Minibinder variants against a protostome glutathione peroxidase

The starting design was a 64-residue minibinder whose three helices lay against a surface made mostly of loops on a glutathione peroxidase from Protostomia. All structures and outcomes here are predictions, with no binding measurements behind them.

Target sequence: MNLFKVLLPVGFTHVIRNFSVITMSGNDNYKEAKSIYDFTAKSIKGEDVFLSKYKGHVCLIVNVASKCGLTATNYKELNELYDEYAESKGLRILAFPCNQFNGQEPGNSEDICNFADRQKVKFDLFEKIDVNGDSAHPLWKYLKKEQGGILGDFIKWNFTKFIVNKEGKVVERHGPNVAPSNLKNHLEKYF

Starting design: ESMMDQEAKKVKDSGLTLEKLRQYKEKELADFEKWYKSQGLEDEYKEYAAEMKEFYKKFEEVLQ

Here is the predicted structure of the unmutated complex.
């Protein structure tokens, strides 16, 4: 895909506008998405990742933090889920660092990468993003819209988990009080 | 506009009553306290509870 300036001919601007509608910028465009495959997110190394690459995989999408009391258990058990299911069942785990809960992910991308290396992370790590408010990443606005609660859809703490089926539909949401190891029976429903 | 102000506006527009908000807050904090204590994570519960009480305080203000 070429990166064109807004000076393109009128007919070409239609394609560019449609492409830009799906990108990172927060707006109401996430409401038109049919699945997670309509989104792009940046990897922790700053590379664009089209989430359509996850077609046919059950995905576990989680907001993470390196300075939370839940961090050690969650990273260990996310690695264990990945080891158990990634090759055998095609599980993918998409982890999004987020600093919105007590400032528990304060570092830059290099700090977060170094932490992930020390944890021997095998799953996919993305750039730090917001999950709540107008600045929330469009994917997270979509996840919350698809799996909200009676009080509303906001993310309440670190390590909130969404399960996405092989068609890219958001099928479950779990709070920080559900450890990754307790998701095995939930994930197995969708393999 | 702060993230809290934006979330509070969604709560205000939801039709939720102050009474129901407080019932939900009390149940959620009690459920999470029980879970965190069962994991030996009482200090982490205190952090969680403090943040959630600030979220609920803002929500209560917009529903008054």
């Amino acid at each position: 895909m070429n990166l064109f300036k807004v000076l393109l001919p009128v007919g070409f601007t239609h394609v560019i506008r449609n492409f830009s509608v799906i990108t990172m910028s927060g707006n109401d465009n996430y409401k038109e998405a049919k699945s997670i495959y309509d989104f792009t997110a940046k990897s922790i190394k700053g590379e664009d990742v089209f989430l359509s690459k996850y077609k046919g995989h059950v995905c576990l999408i989680v907001n993470v933090a390196s300075k939370c009391g839940l961090t050690a258990t969650n990273y260990k058990e996310l690695n264990e889920l990945y080891d158990e299911y990634a090759e055998s069942k095609g599980l993918r785990i998409l982890a999004f660092p987020c600093n919105q809960f007590n400032g528990q992910e304060p570092g830059n991308s290099e700090d977060i990468c170094n932490f992930a290396d020390r944890q021997k992370v095998k799953f996919d790590l993305f750039e730090k993003i917001d999950v709540n408010g107008d600045s929330a990443h469009p994917l997270w606005k979509y996840l919350k819209k698809e799996q909200g609660g009676i009080l509303g859809d906001f993310i309440k703490w670190n390590f909130t988990k969404f399960i996405v089926n092989k068609e890219g539909k958001v099928v479950e949401r779990h709070g920080p009080n559900v450890a990754p190891s307790n998701l095995k029976n939930h994930l197995e429903k969708y393999f | 506009e702060s993230m809290m102000d934006q979330e509070a506006k969604k709560v205000k527009d939801s039709g939720l009553t102050l009474e129901k908000l407080r019932q939900y807050k009390e149940k959620e904090l009690a459920d999470f306290e029980k879970w965190y204590k069962s994991q030996g994570l009482e200090d982490e519960y205190k952090e969680y509870a403090a943040e959630m009480k600030e979220f609920y305080k803002k929500f209560e203000e917009v529903l008054q």

Binder helix 1 ran along target Asn132, Gly133 and Asp134. Binder Leu16, Leu21, Tyr24 and Tyr56 gathered around target Leu151, while Phe55 and Phe59 covered target Phe154. Helix 2 also reached target Lys156, Pro176, Asn177 and Leu70, and helix 3 crossed target Trp157. Each variant was built on and compared with the current lead, initially this design.

The variant M52Q/Y56V ranked worse than the start. Binder Met52 had rested against target Lys156 and binder Tyr56 against target Leu151, but the variant could not be placed reliably. A more polar residue at 52 and a shorter one at 56 may each have cost nonpolar contact.

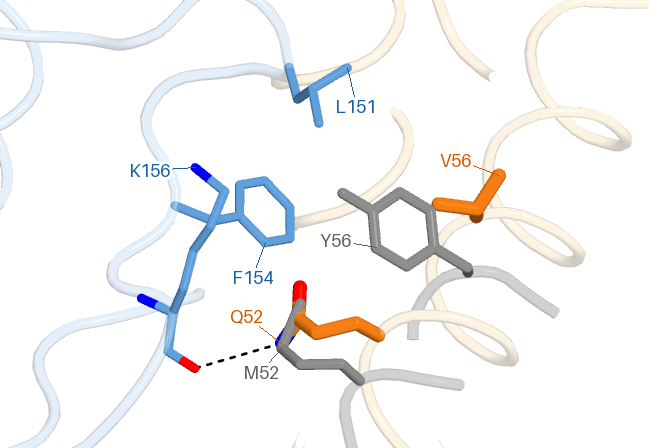
M52Q/Y56V near target Leu151, Phe154 and Lys156, with old side chains in gray, new ones in orange and target residues in blue. In every panel, a dashed line is a polar contact in that particular model; the discussion ignores those that don't recur across predictions.

With F32Q/E44H/Y56W, predicted binding was weaker. In the start, binder Phe32 met target Pro176 and Asn177, Glu44 met target Gly69, and Tyr56 met target Leu151. No dependable arrangement emerged for the variant, and the loss could not be assigned to any one substitution.

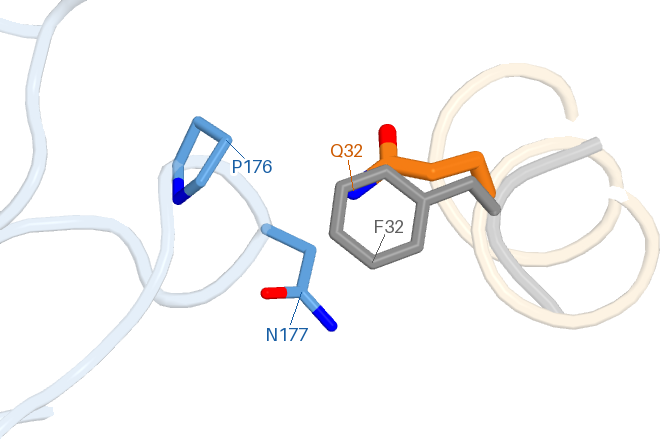
F32Q beside target Pro176 and Asn177, with the variant laid onto the earlier design's pose.

M3W came out far ahead in the prediction and became the current lead. Near the beginning of binder helix 1, methionine had packed against target Asn132, and tryptophan extended that contact to target Gln100 and Phe101. Its broad ring probably helped by spanning two target loops and giving Phe101 an aromatic partner. Elsewhere, binder Glu44 gained a hydrogen bond to the backbone of target Gly69.

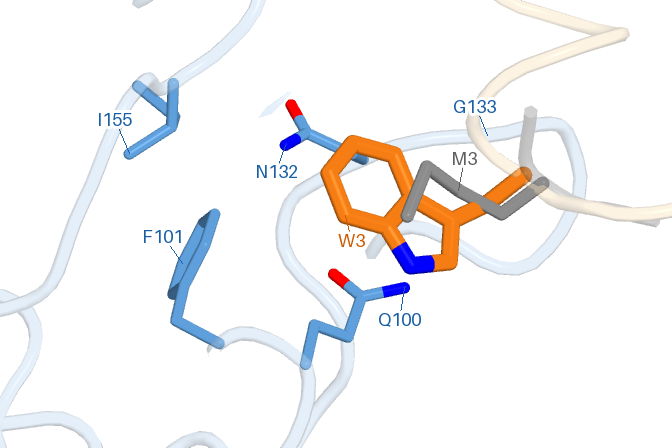
M3W among target Gln100, Phe101 and Asn132.

E28W was inferior by the score. Glu28, in binder helix 2, had lain against target Lys156 and formed a salt bridge with it, whereas tryptophan found no lasting partner. Binder Gln6 also lost its packing against target Gly133. The lysine appeared better served by an opposite charge than by a large ring.

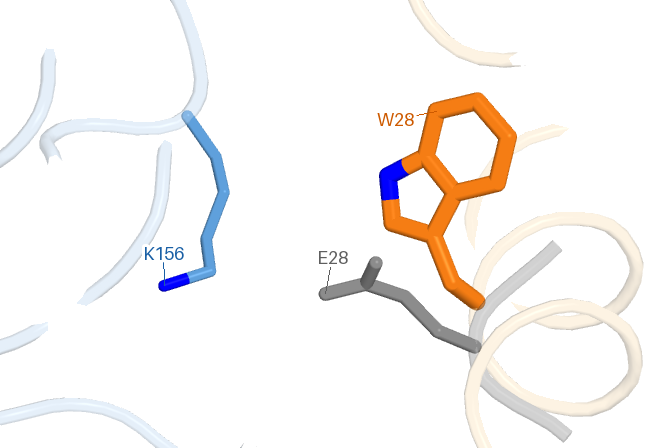
E28W next to target Lys156.

The variant E7F/V11R/Y56N ranked far worse. Binder Glu7 had hydrogen-bonded to the backbone of target Gly133, paired with target Lys144 and touched target Phe154. Binder Val11 had only grazed target Leu151, against which Tyr56 was packed. The variant's placement was uncertain, but phenylalanine cannot supply those polar bonds, and arginine and asparagine may have been poor neighbours for a leucine.

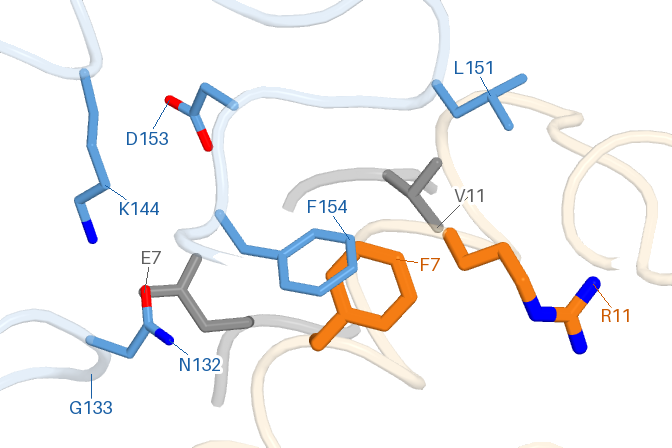
E7F/V11R with target Gly133, Lys144, Leu151, Asp153 and Phe154.

With Q6G, the modelled interface deteriorated. Gln6, in binder helix 1, had packed against target Gly133 and Asp134 and hydrogen-bonded to both the backbone and side chain of the aspartate. Glycine kept none of this. Binder Trp3 also traded target Gln100 for Phe154, and binder Glu7 lost its hydrogen bond and salt bridge, suggesting that the glutamine helped position this end of the helix.

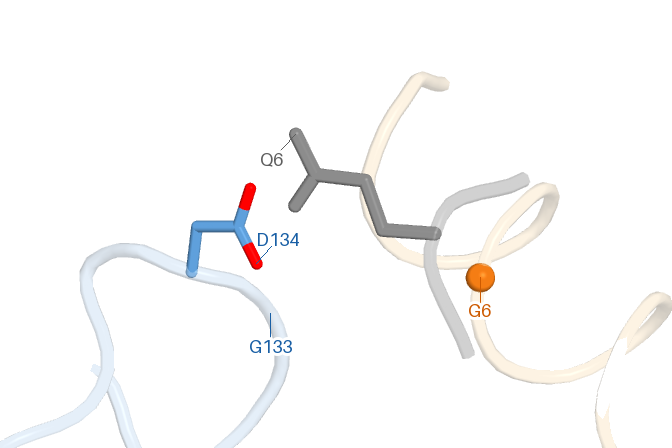
Q6G beside target Gly133 and Asp134.

W3S made predicted binding far weaker. Serine is too small to cover target Gln100, Phe101 and Asn132 as binder Trp3 had, and the variant had no trustworthy placement. The current lead seemed to depend heavily on that ring.

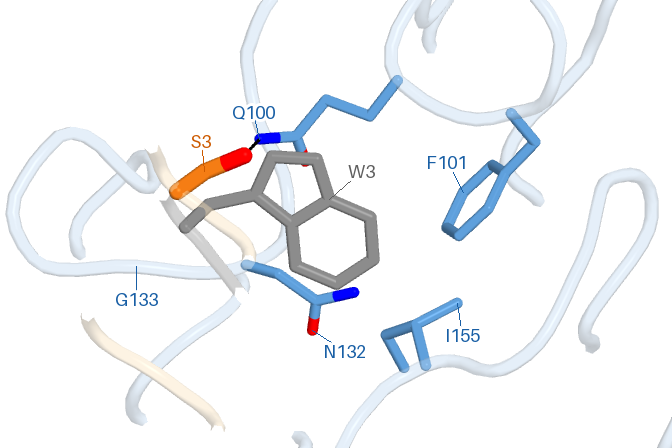
W3S facing target Gln100, Phe101 and Asn132.

Q6R/F32Y/W35V came out far behind in the prediction. Besides replacing binder Gln6 and adding a hydroxyl to Phe32, it removed Trp35, which had rested against target Leu70 and Asn177 and hydrogen-bonded to the latter's backbone. A valine side chain has neither that reach nor a hydrogen-bond donor. This may have contributed, though the complex was not modelled with confidence and the substitutions were not separated.

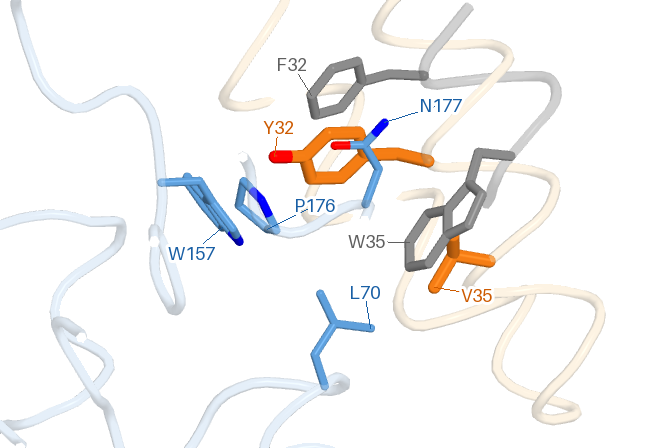
F32Y/W35V near target Leu70, Trp157, Pro176 and Asn177.

L16I ranked about level with the current lead and was not kept. In the loop after binder helix 1, isoleucine only brushed target Leu151, where leucine had made fuller contact. Binder Glu7 lost its salt bridge to target Lys144, and binder Met52 its contact with target Phe154. The contacts did not explain why these losses cost so little.

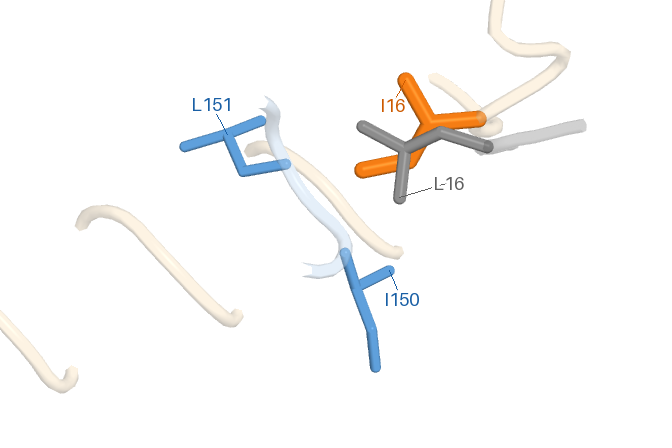
L16I beside target Ile150 and Leu151.

For Q6K, predicted binding was weaker. The binder's new lysine stayed against target Asp134 and formed a salt bridge, but gave up glutamine's hydrogen bonds and its contact with target Gly133. Binder Trp3 and Glu7 changed contacts just as they had with Q6G. Together, the two variants suggested that glutamine's hydrogen-bond geometry mattered more here than complementary charge.

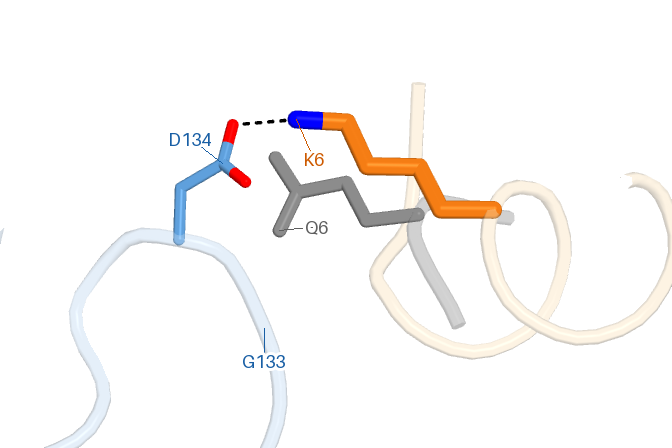
Q6K with target Gly133 and Asp134.

E7R/E28G/E47D was far inferior by the score. Binder Arg7 paired with target Asp153 and still touched Phe154, but lacked glutamate's bonds to target Gly133 and Lys144. Binder Gly28 gave up the salt bridge to target Lys156, and the shorter Asp47 lost hydrogen bonds to target Asn102 and Gln104. Packing also shifted elsewhere, with gains for binder Tyr45 and Tyr48 and losses for Gln6, Phe32 and Trp35. The new charge pair apparently could not offset the combined losses.

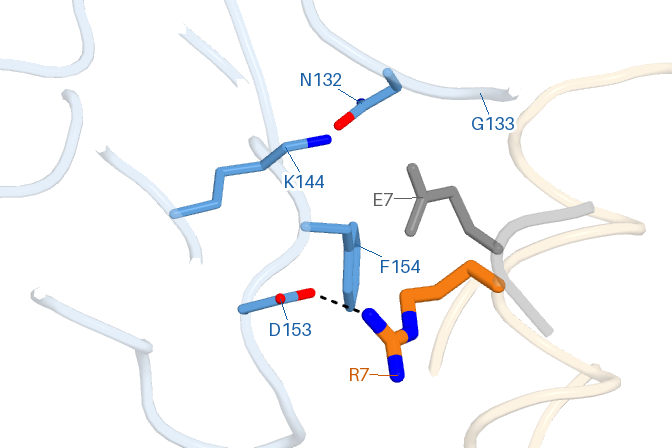
E7R among target Gly133, Lys144, Asp153 and Phe154.

With E47L, the modelled interface improved, and the substitution joined M3W in the current lead. In binder helix 3, glutamate's hydrogen bonds to target Asn102 and Gln104 gave way to leucine packing against target Asn102 and Trp157. A nonpolar side chain plausibly suited the tryptophan ring better. Binder Leu41 also gained contact with target Gly69, and binder Glu44 with target Cys68.

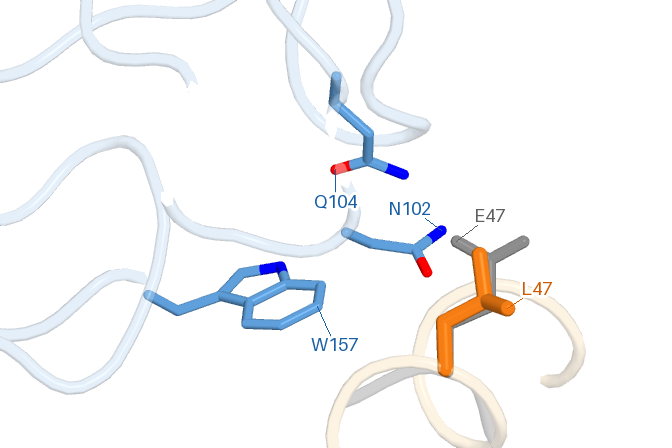
E47L near target Asn102, Gln104 and Trp157.

F55I/F59M was superior by the score and was carried forward. Both phenylalanines in binder helix 3 had touched target Phe154, with Phe59 also reaching target Leu151. Ile55 kept the Phe154 contact and Met59 the Leu151 contact, while binder Glu44 gained packing against target Trp157. Aliphatic side chains may have fitted more easily around the target's ring, but the contacts offered no clear explanation, and neither substitution was tested alone.

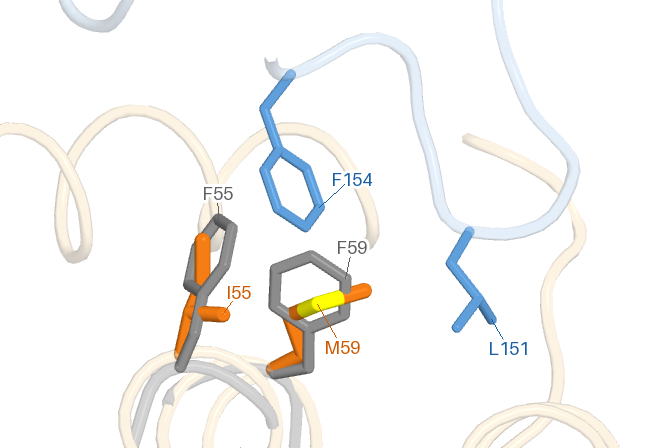
F55I/F59M beside target Leu151 and Phe154.

L21G/Y24R/F32M left predicted binding essentially unchanged, so the current lead stayed. Binder position 21 only skimmed target Leu151 as either leucine or glycine. Arg24 kept tyrosine's contact with that residue and added target Ile150, while Met32 retained target Asn177 but lost Pro176. Either these positions were tolerant or gains and losses cancelled.

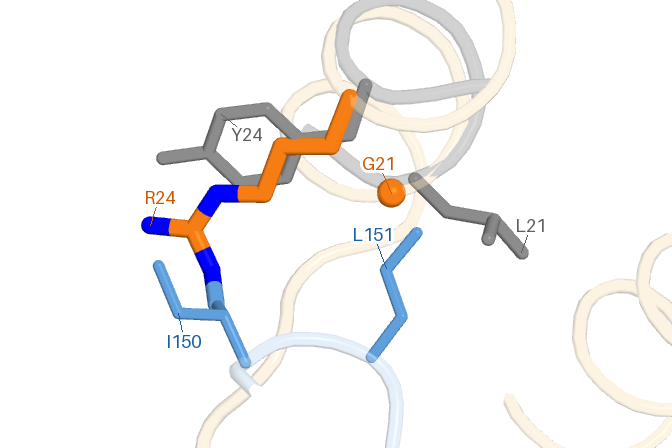
L21G/Y24R near target Ile150 and Leu151.

W3S/Y24V came out roughly even in the prediction and was not adopted. Binder Ser3 touched target Asn132 but no longer Gln100 or Phe101, Val24 stayed against target Leu151, and binder Met59 picked up target Phe154. This contrasted with the large loss from W3S alone. The substitutions since made in helix 3 may have reduced the dependence on Trp3, or Y24V may have compensated.

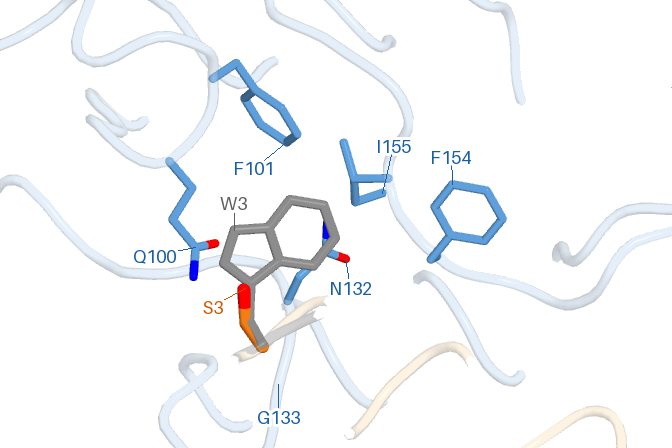
W3S with target Gln100, Phe101, Asn132 and Phe154.

S14T/L16V/F32D gave stronger predicted binding and became the current lead. Binder Ser14, in helix 1, had lacked a stable partner, whereas threonine reached target Leu151, and Val16 preserved the loop's contact with the same residue. Binder Asp32 scarcely met target Asn177, giving up phenylalanine's packing there and at Pro176. Binder Met59 gained target Phe154, and Tyr36 lost target Leu70. Threonine's extra methyl group may have helped enclose Leu151, though no variant isolated its effect.

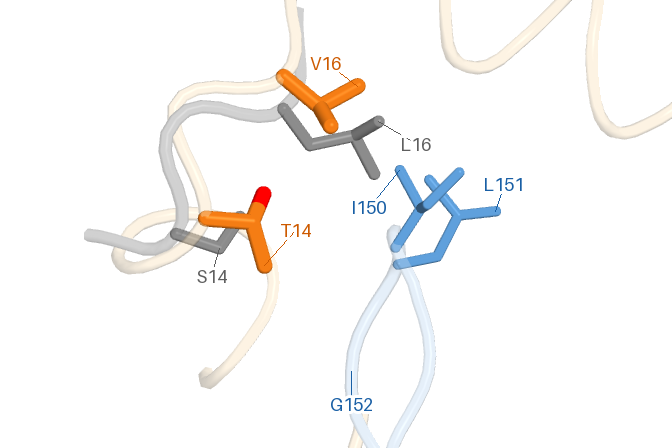
S14T/L16V around target Ile150, Leu151 and Gly152.

That variant was the best overall. It carried M3W/S14T/L16V/F32D/E47L/F55I/F59M, ranked far better than the start and had a confidently predicted interface.

Final design: ESWMDQEAKKVKDTGVTLEKLRQYKEKELADDEKWYKSQGLEDEYKLYAAEMKEIYKKMEEVLQ

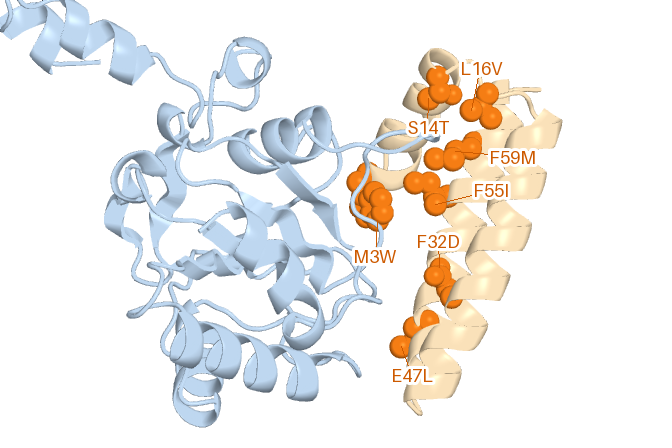
The whole final complex, with the target in pale blue, the binder in pale orange and side chains that differ from the start as orange spheres.

Against this target, the predictions favored nonpolar cover for Leu151, Phe154 and Trp157. Binder Thr14, Val16, Leu21, Tyr24 and Tyr56 surrounded the leucine, and Met52, Ile55 and Met59 met the phenylalanine, with no need for aromatic rings at 55 and 59. Binder Leu47 and Tyr48 lay against the tryptophan alongside Glu44 and Glu51, and leucine was preferred to glutamate at 47. Tryptophan at binder position 3, spanning target Gln100, Phe101 and Asn132, was strongly favored early, although a later variant held level without it.

Around that packing, the predictions favored specific polar partners: glutamine at binder position 6 for target Asp134, and glutamate at 28 for target Lys156. They argued against glycine or lysine at 6 and tryptophan at 28. They also supported keeping binder Glu7, Trp35 and Tyr56, with less certainty, since every variant that replaced them ranked worse but carried other substitutions too. Binder positions 21, 24 and 32 appeared more forgiving, as did the choice of branched nonpolar side chain at 16.